Target, the iron donor protein CyaY from Alphaproteobacteria: MKDNLKNIAQKTLDDFFSLIEENYEEFDVDFEEEVLKFEKDDQIYILSFHEPTSQIWLSSPISGAHHFELKDKNNSKSWFSTRDLKLNLYDLILNEINK

Starting minibinder, 74 residues: MTKEQYKQMYNIVDEAFDYEDLKTVFRMIRKIVSDEELYEDGKLAGYVLDAKDYGLSDKEIYKLILKEAEKYLN

Modelled complex:
């Protein structure tokens, strides 16, 4: 049901908001109008849920635009890139911001 | 707006081009654009309101948004 995907995506964005706010103080964080933004210096990360496709859309200042779909793998639901099935949303963001 | 910010905005619009979800696109690009001058609701919001009243498609509106944003590139 598409409402369930929206709720799951919202939870994912809420989790990222908390993660960045609590653990990455160098980022300014904003979660308004259903769009999560976190920014350090000139680098802006933007996450949004795109309802027509039921995807989370990421704009990364480093790796560009990505679209993620919710996938069931090993009895666990995770967001994976539509263009690279090995690319997980969580891993992509953390690898970029942890340098 | 820096060239890198414009490039990021361009990529957002380009990825959205075939999906006709202007609402999401507008919300995303407003996170990049400076509030004071471009965010004056009349500029971007005015283009969206006027374009929809004239029956322009989301794709046509995307092109107008990018054309307007170029004014802030330098």
């Amino acid at each position: 049901m598409k409402d369930n995907l929206k709720n799951i995506a919202q939870k994912t964005l809420d989790d990222f908001f908390s993660l960045i706010e609590e653990n990455y103080e160098e980022f300014d964080v904003d979660f308004e109008e259903e769009v999560l933004k976190f920014e350090k210096d000139d680098q802006i990360y933007i996450l949004s849920f795109h309802e027509p496709t039921s995807q989370i859309w990421l704009s990364s200042p480093i790796s560009g635009a990505h679209h993620f779909e919710l996938k069931d793998k090993n009895n666990s639901k995770s967001w994976f890139s539509t263009r690279d099935l090995k690319l997980n949303l969580y891993d992509l963001i953390l690898n970029e911001i942890n340098k | 707006m820096t060239k890198e910010q414009y490039k990021q905005m361009y990529n957002i619009v380009d990825e959205a081009f075939d999906y006709e979800d202007l609402k999401t696109v507008f919300r995303m690009i407003r996170k990049i654009v400076s509030d004071e001058e471009l965010y004056e609701d009349g500029k971007l919001a005015g283009y969206v309101l006027d374009a929809k009243d004239y029956g322009l498609s989301d794709k046509e509106i995307y092109k107008l948004i990018l054309k307007e944003a170029e004014k802030y590139l330098n």

The binder's first two helices and their connecting loop lie across a target β-sheet bearing Ile46, His50, Trp57 and Ser59, with charged residues around the rim. All structures and binding changes here are computed predictions, not observations. Swaps always refer to binder residues.

## Mutant 1

Q: Tyr19 and Thr24 touch target His50, Met28 lies on target Ile46 and Trp57, and Lys31 pairs with target Asp30. Does p.Tyr19Phe + p.Thr24Gln + p.Met28Val + p.Lys31Asp leave binding intact?

A: No, predicted binding is badly impaired, with no reliable pose. Aspartate may repel target Asp30.

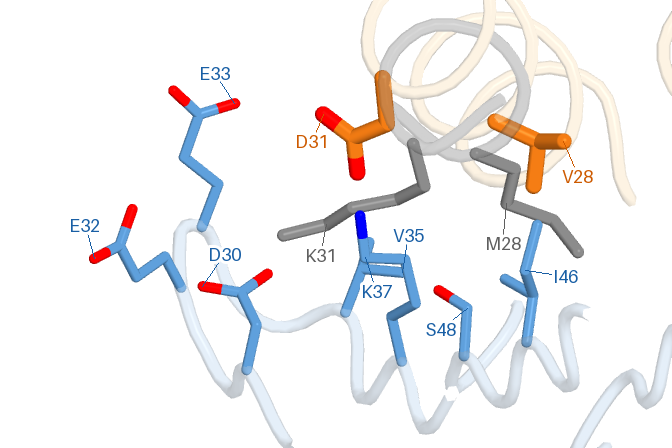
Binder p.Lys31Asp and p.Met28Val overlaid on the earlier pose near target Asp30 and Ile46, with old side chains gray, new ones orange and target residues blue. In every panel, a dashed line is a polar contact in that particular model; a bond that most other predictions lack is treated as absent in the text.

## Mutant 2

Q: Gln8 hydrogen-bonds to target Ile44 and Ser59, Arg27 and Lys31 pair with target acids, and Ile32 touches target Ile46. Is binding better with p.Gln8Met + p.Arg27Gln + p.Lys31Arg + p.Ile32Val?

A: No, it is predicted to be worse, and placement is uncertain. Methionine cannot reproduce glutamine's hydrogen bonds, which may contribute.

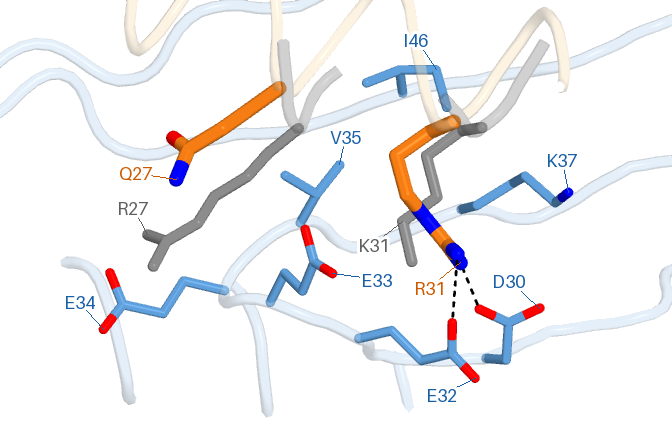
Binder p.Lys31Arg and p.Arg27Gln near target Asp30 and Glu34.

## Mutant 3

Q: Ala16 rests against target Trp57. With p.Ala16Val alone, would binding stay the same?

A: No, modelled binding decreases, without a dependable pose. There is probably little room beside the tryptophan ring.

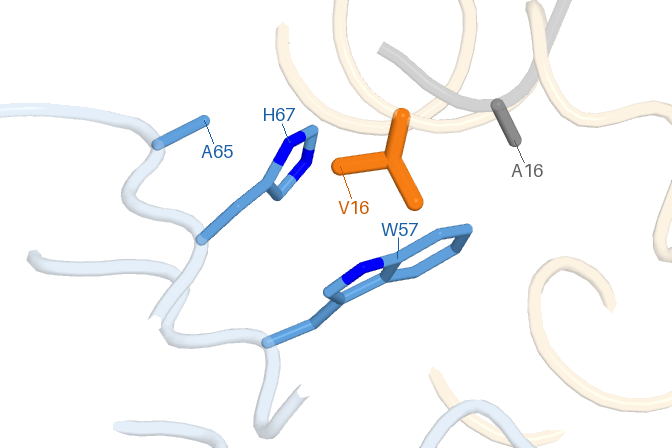
Binder p.Ala16Val beside target Trp57.

## Mutant 4

Q: Asn11 grazes target Ala65, Asp21 hydrogen-bonds to target His50, and Arg27 and Lys31 meet target Glu34 and Asp30. Is p.Asn11Tyr + p.Asp21Asn + p.Arg27Trp + p.Lys31Glu a gain or a loss?

A: Seemingly a large predicted loss, with no clear docking. Removing positive charges from an acidic edge is a plausible cause.

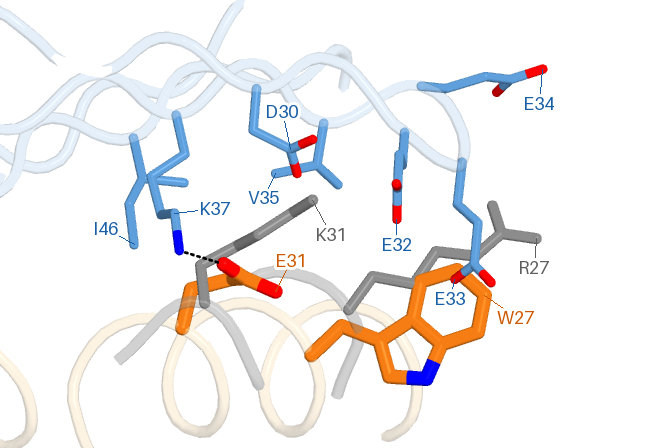
Binder p.Lys31Glu and p.Arg27Trp near target Asp30 and Glu34.

## Mutant 5

Q: Gln8 bonds to target Ser59, Arg27 pairs with target Glu34, and Tyr19 and Met28 contact target Trp57. Does p.Gln8Lys + p.Tyr19Phe + p.Arg27Ser + p.Met28Ile weaken or strengthen binding?

A: It greatly weakens predicted binding, leaving the pose unresolved. No individual swap can be blamed.

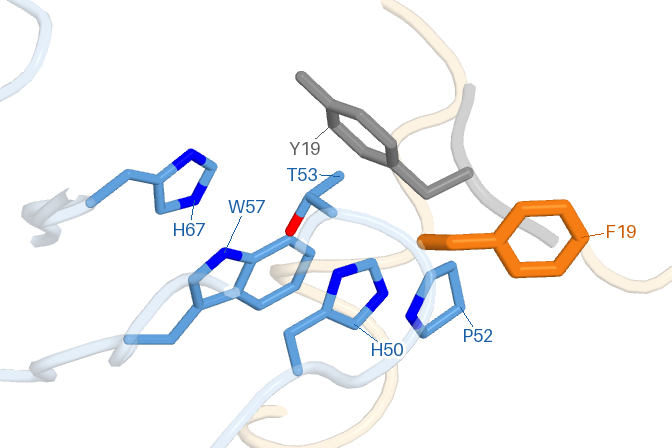
Binder p.Tyr19Phe overlaid on the earlier pose near target His50, Thr53 and Trp57.

## Mutant 6

Q: Gln5 has no steady partner, Gln8 reaches target Ile44's backbone, and Tyr19 covers target His50, Thr53 and Trp57. Would p.Gln5Tyr + p.Gln8Asn + p.Tyr19Ser bind any differently?

A: Yes, far more weakly in the model, with no trustworthy pose. Asparagine and serine may be too short for those contacts.

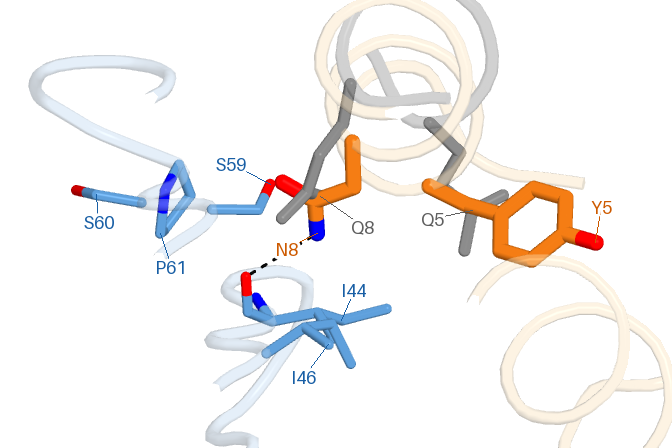
Binder p.Gln8Asn and p.Gln5Tyr near target Ile44 and Ser59.

## Mutant 7

Q: Glu15 pairs with target Arg83, Tyr19 and Asp21 contact target His50, and Arg30 brushes target Glu33. Does p.Glu15Arg + p.Tyr19Glu + p.Asp21Gln + p.Arg30Lys leave binding intact?

A: No, computed binding suffers heavily and docking is uncertain. Arg15 would face another positive charge, and the aromatic ring at 19 is gone.

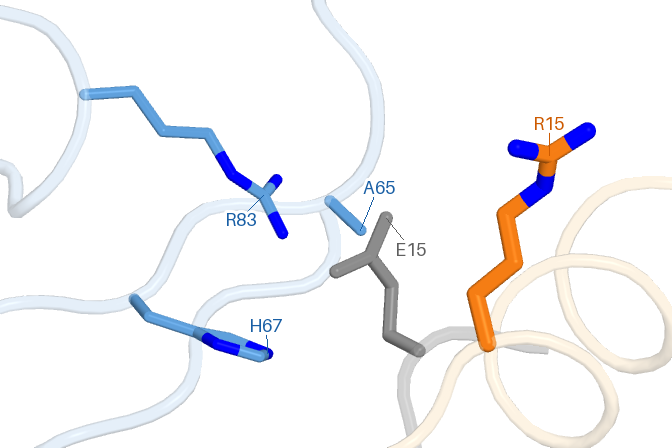
Binder p.Glu15Arg overlaid on the earlier pose near target Arg83.

## Mutant 8

Q: Gln5 is unengaged, while Glu15, Ala16 and Lys31 meet target Arg83, Trp57 and Asp30, respectively. Is binding better with p.Gln5Glu + p.Glu15Lys + p.Ala16Leu + p.Lys31Leu?

A: No, the prediction is much worse, with no settled pose. Broken charge pairs and crowding at 16 could each contribute.

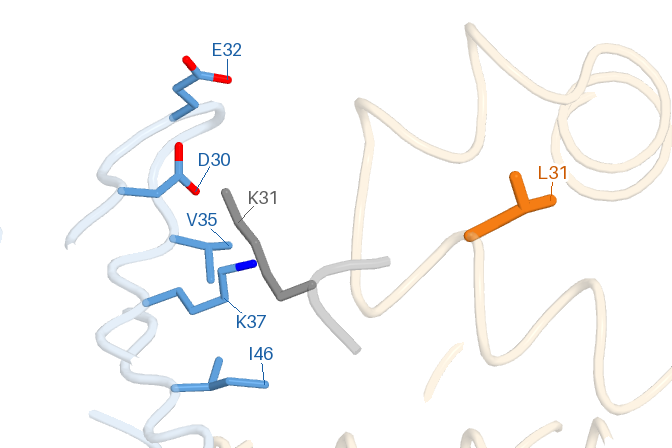
Binder p.Lys31Leu overlaid on the earlier pose near target Asp30 and Val35.

## Mutant 9

Q: Tyr19 and Asp21 touch target His50, while Met28 and Lys31 lie against target Ile46. With only p.Tyr19Glu + p.Asp21Asn + p.Met28Lys + p.Lys31Glu, would binding stay the same?

A: No, it is expected to fall steeply, and placement is doubtful. Charges at 19 and 28 probably suit the largely nonpolar center poorly.

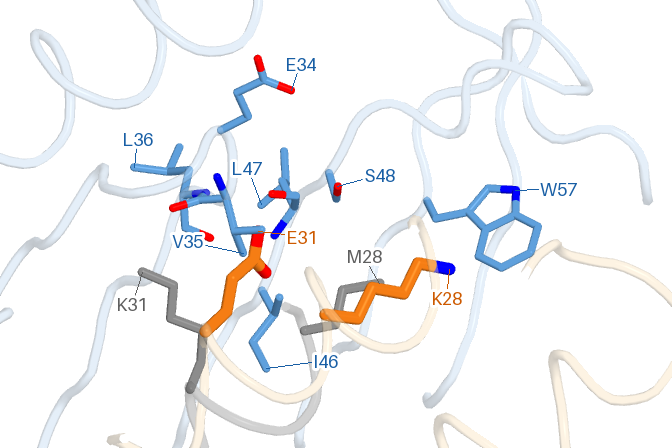
Binder p.Lys31Glu and p.Met28Lys overlaid on the earlier pose near target Val35, Ile46 and Trp57.

## Mutant 10

Q: Gln8 bonds to target Ile44 and Ser59, and Glu15 pairs with target Arg83. Is p.Gln8Glu + p.Glu15Thr a gain or a loss?

A: Apparently a large computed loss, without a credible pose. Glutamate lacks glutamine's hydrogen-bond donor, and threonine cannot form a salt bridge; either could matter.

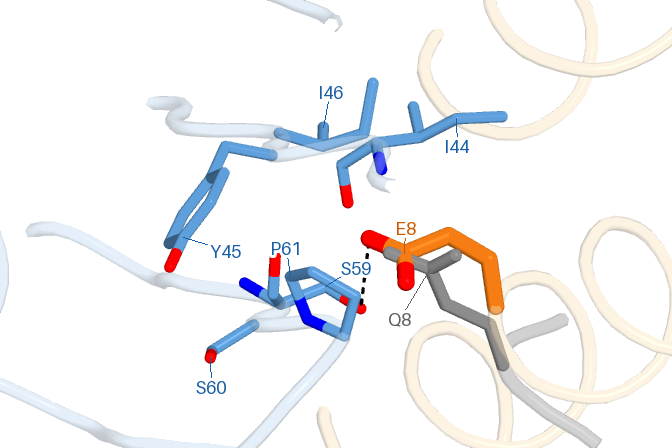
Binder p.Gln8Glu near target Ile44 and Ser59.

## Mutant 11

Q: Glu15 touches target Ala65 and pairs with target Arg83. Does p.Glu15Gln weaken or strengthen binding?

A: It weakens modelled binding, and the pose becomes uncertain. Glutamine is similar in size, so the missing charge is the likely cause.

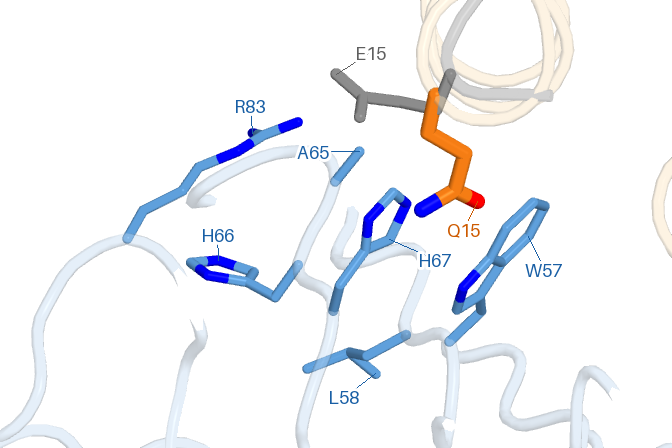
Binder p.Glu15Gln near target Ala65 and Arg83.

## Mutant 12

Q: Glu4, in the first helix, has no steady target contact. Would p.Glu4Lys bind any differently?

A: Yes, more strongly by prediction. Lys4 forms a salt bridge with target Asp42, probably turning repulsion into attraction. This replaces the starting sequence as the best design so far.

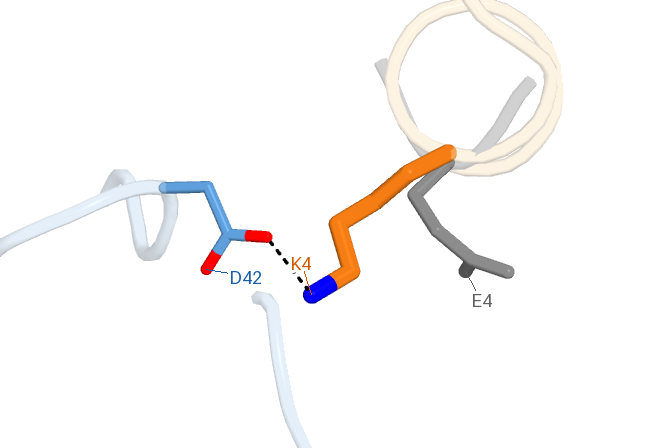
Binder p.Glu4Lys beside target Asp42.

## Mutant 13

Q: Gln8, Glu15, Ala16 and Arg27 meet target Ser59, Arg83, Trp57 and Glu34, respectively. Does p.Gln8Ser + p.Glu15Asp + p.Ala16Leu + p.Arg27Phe leave binding intact?

A: No, predicted binding falls far below the best design so far, with no firm pose. Bulk at 16 and shortened reach at 8 are suspects.

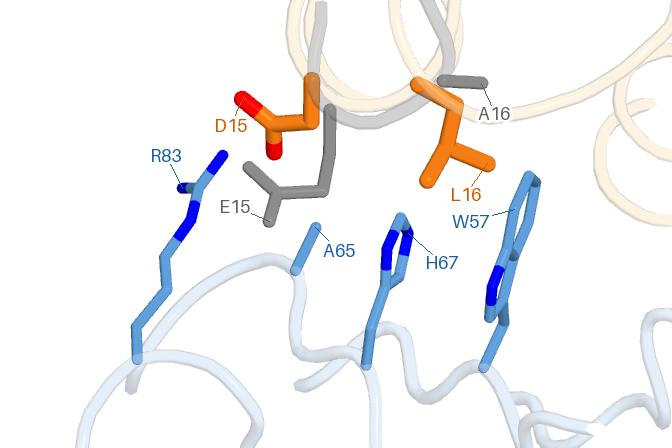
Binder p.Glu15Asp and p.Ala16Leu overlaid on the earlier pose near target Trp57 and Arg83.

## Mutant 14

Q: Lys31 pairs with target Asp30, bonds to target Glu32's backbone, and lies along target Val35, Lys37 and Ile46. Is binding better with p.Lys31Phe?

A: No, it is computed to be worse. Phenylalanine keeps the packing but loses the salt bridge and hydrogen bond, suggesting that packing alone is not enough.

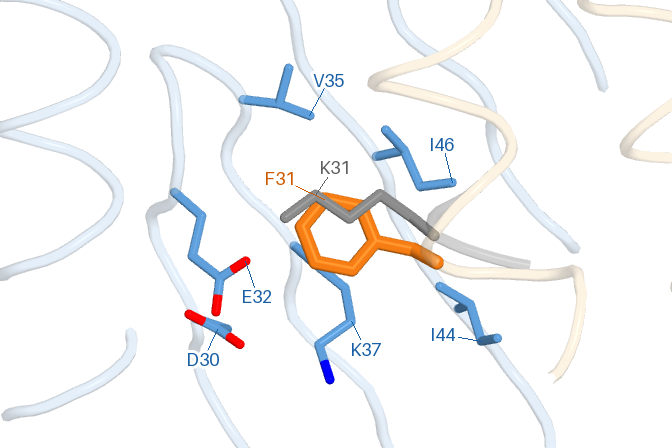
Binder p.Lys31Phe among target Asp30, Val35, Lys37 and Ile46.

## Mutant 15

Q: Lys4 pairs with target Asp42, and Met28 covers target Ile46, Ser48 and Trp57. With only p.Lys4Ser + p.Met28Phe, would binding stay the same?

A: No, predicted binding decreases. Ser4 loses its partner, while Phe28 keeps methionine's contacts and adds target Ser59. Binder Arg27 gains a bond to target Glu33's backbone, but Tyr19 and Asp21 lose packing against target histidines. The lost salt bridge or the bulkier ring could be responsible.

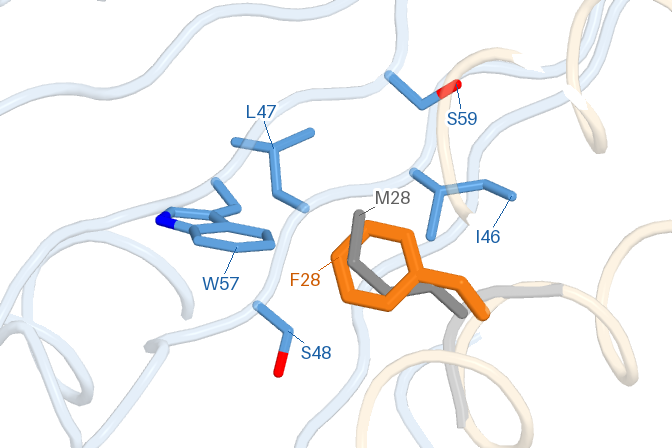
Binder p.Met28Phe against target Ile46, Ser48, Trp57 and Ser59.

## Mutant 16

Q: Glu15 contacts target Ala65, His67 and Arg83, Arg30 now pairs with target Glu33, and Asp58 has no steady partner. Is p.Glu15Asp + p.Arg30Tyr + p.Asp58Ser a gain or a loss?

A: Seemingly a predicted gain, and it becomes the best design so far. Asp15 keeps the salt bridge and adds a hydrogen bond to target His67, which may help. Neither Tyr30 nor Ser58 holds a target contact.

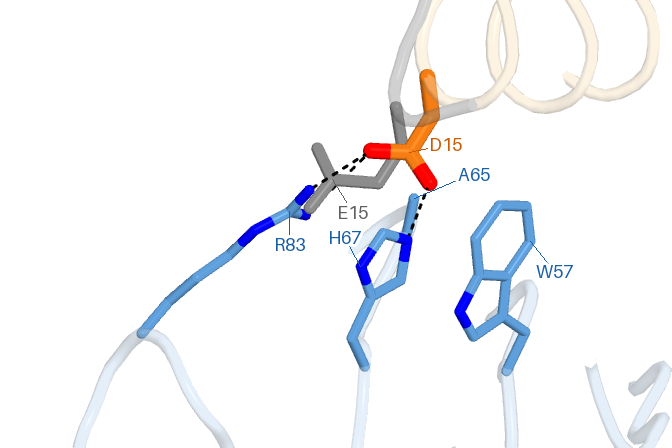
Binder p.Glu15Asp near target His67 and Arg83.

## Mutant 17

Q: Ile12 rests on target Ser59, and Lys31 pairs with target Asp30. Does p.Ile12Thr + p.Lys31Arg weaken or strengthen binding?

A: It sharply weakens modelled binding, with no convincing pose. Threonine offers less nonpolar surface, and arginine may fit poorly despite its charge.

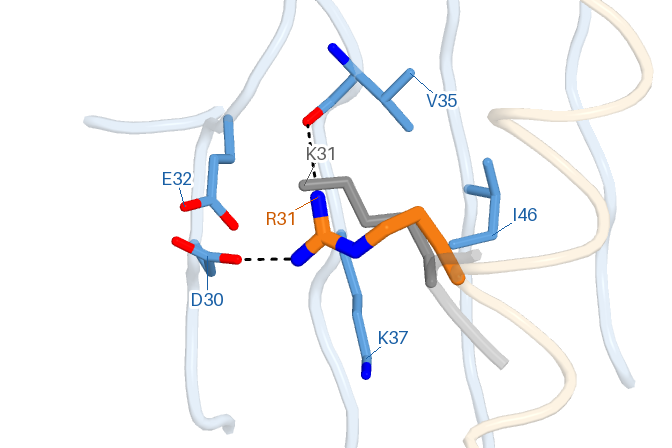
Binder p.Lys31Arg near target Asp30 and Glu32.

## Mutant 18

Q: Asp15 bonds to target His67 and Arg83, while Tyr30, Asp50 and Ala69 have no steady partners. Would p.Asp15Glu + p.Tyr30Arg + p.Asp50Asn + p.Ala69Leu bind any differently?

A: Yes, more strongly in the model, making this the best design so far. Glu15 keeps the salt bridge and packs against target Arg83, but drops the histidine hydrogen bond. The other new residues make no steady contact, and binder Arg27 loses its bridge to target Glu34. These contacts do not clearly explain the gain.

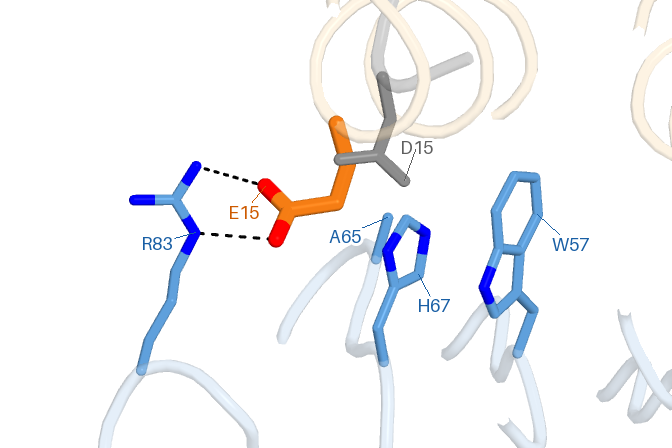
Binder p.Asp15Glu near target His67 and Arg83.

## Mutant 19

Q: Tyr39, in the third helix, and Asp41, in a loop, have no steady target contacts. Does p.Tyr39Lys + p.Asp41Asn leave binding intact?

A: Yes, and predicted binding improves, so both swaps are kept. Neither new residue engages the target; a less negative binder may simply suit this acidic protein.

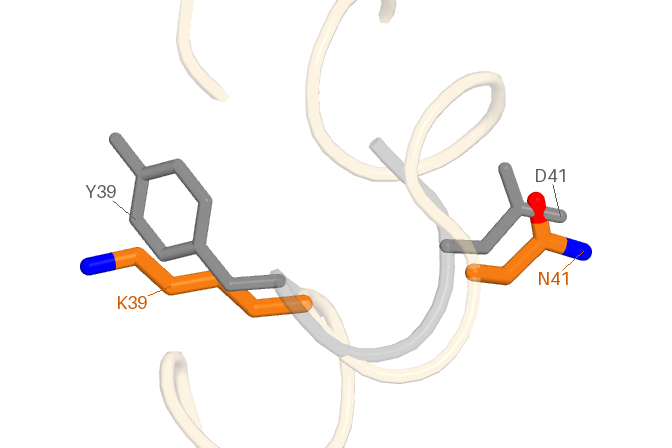
Binder p.Tyr39Lys and p.Asp41Asn, with no target residue close enough to draw.

## What the target wants

Mutant 19 is the overall best, with a confidently modelled interface and far better predicted binding than the start. It carries p.Glu4Lys + p.Tyr39Lys + p.Asp41Asn + p.Asp50Asn + p.Asp58Ser + p.Ala69Leu.

Final sequence: MTKKQYKQMYNIVDEAFDYEDLKTVFRMIRKIVSDEELKENGKLAGYVLNAKDYGLSSKEIYKLILKELEKYLN

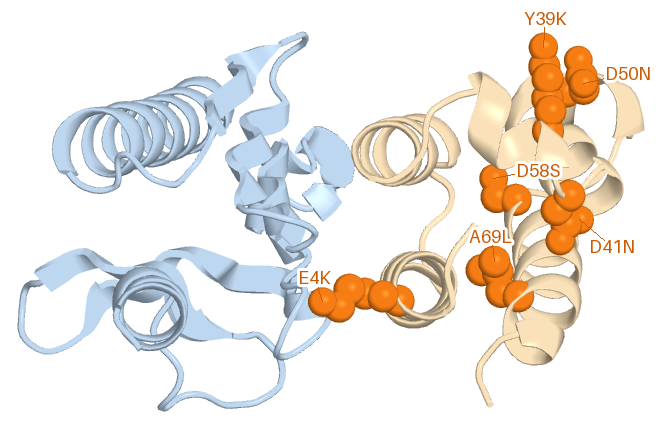
The final complex, with the target pale blue, the binder pale orange and side chains that differ from the start as orange spheres.

The predictions favor matched charges around the rim: lysine at binder position 4 for target Asp42, either acid at 15 for target Arg83, and lysine at 31 for target Asp30. In the center, they favor a small alanine at 16 against target Trp57.

They also favor keeping binder Gln8 and Asp21 for hydrogen bonds, and Ile12, Tyr19, Thr24, Arg27, Met28 and Ile32 for packing, although these were only changed in combinations. Reducing negative charge away from the interface may help too. The predictions argue against bulk at 16, losing the acid at 15, replacing Lys31, and changing many interface residues at once.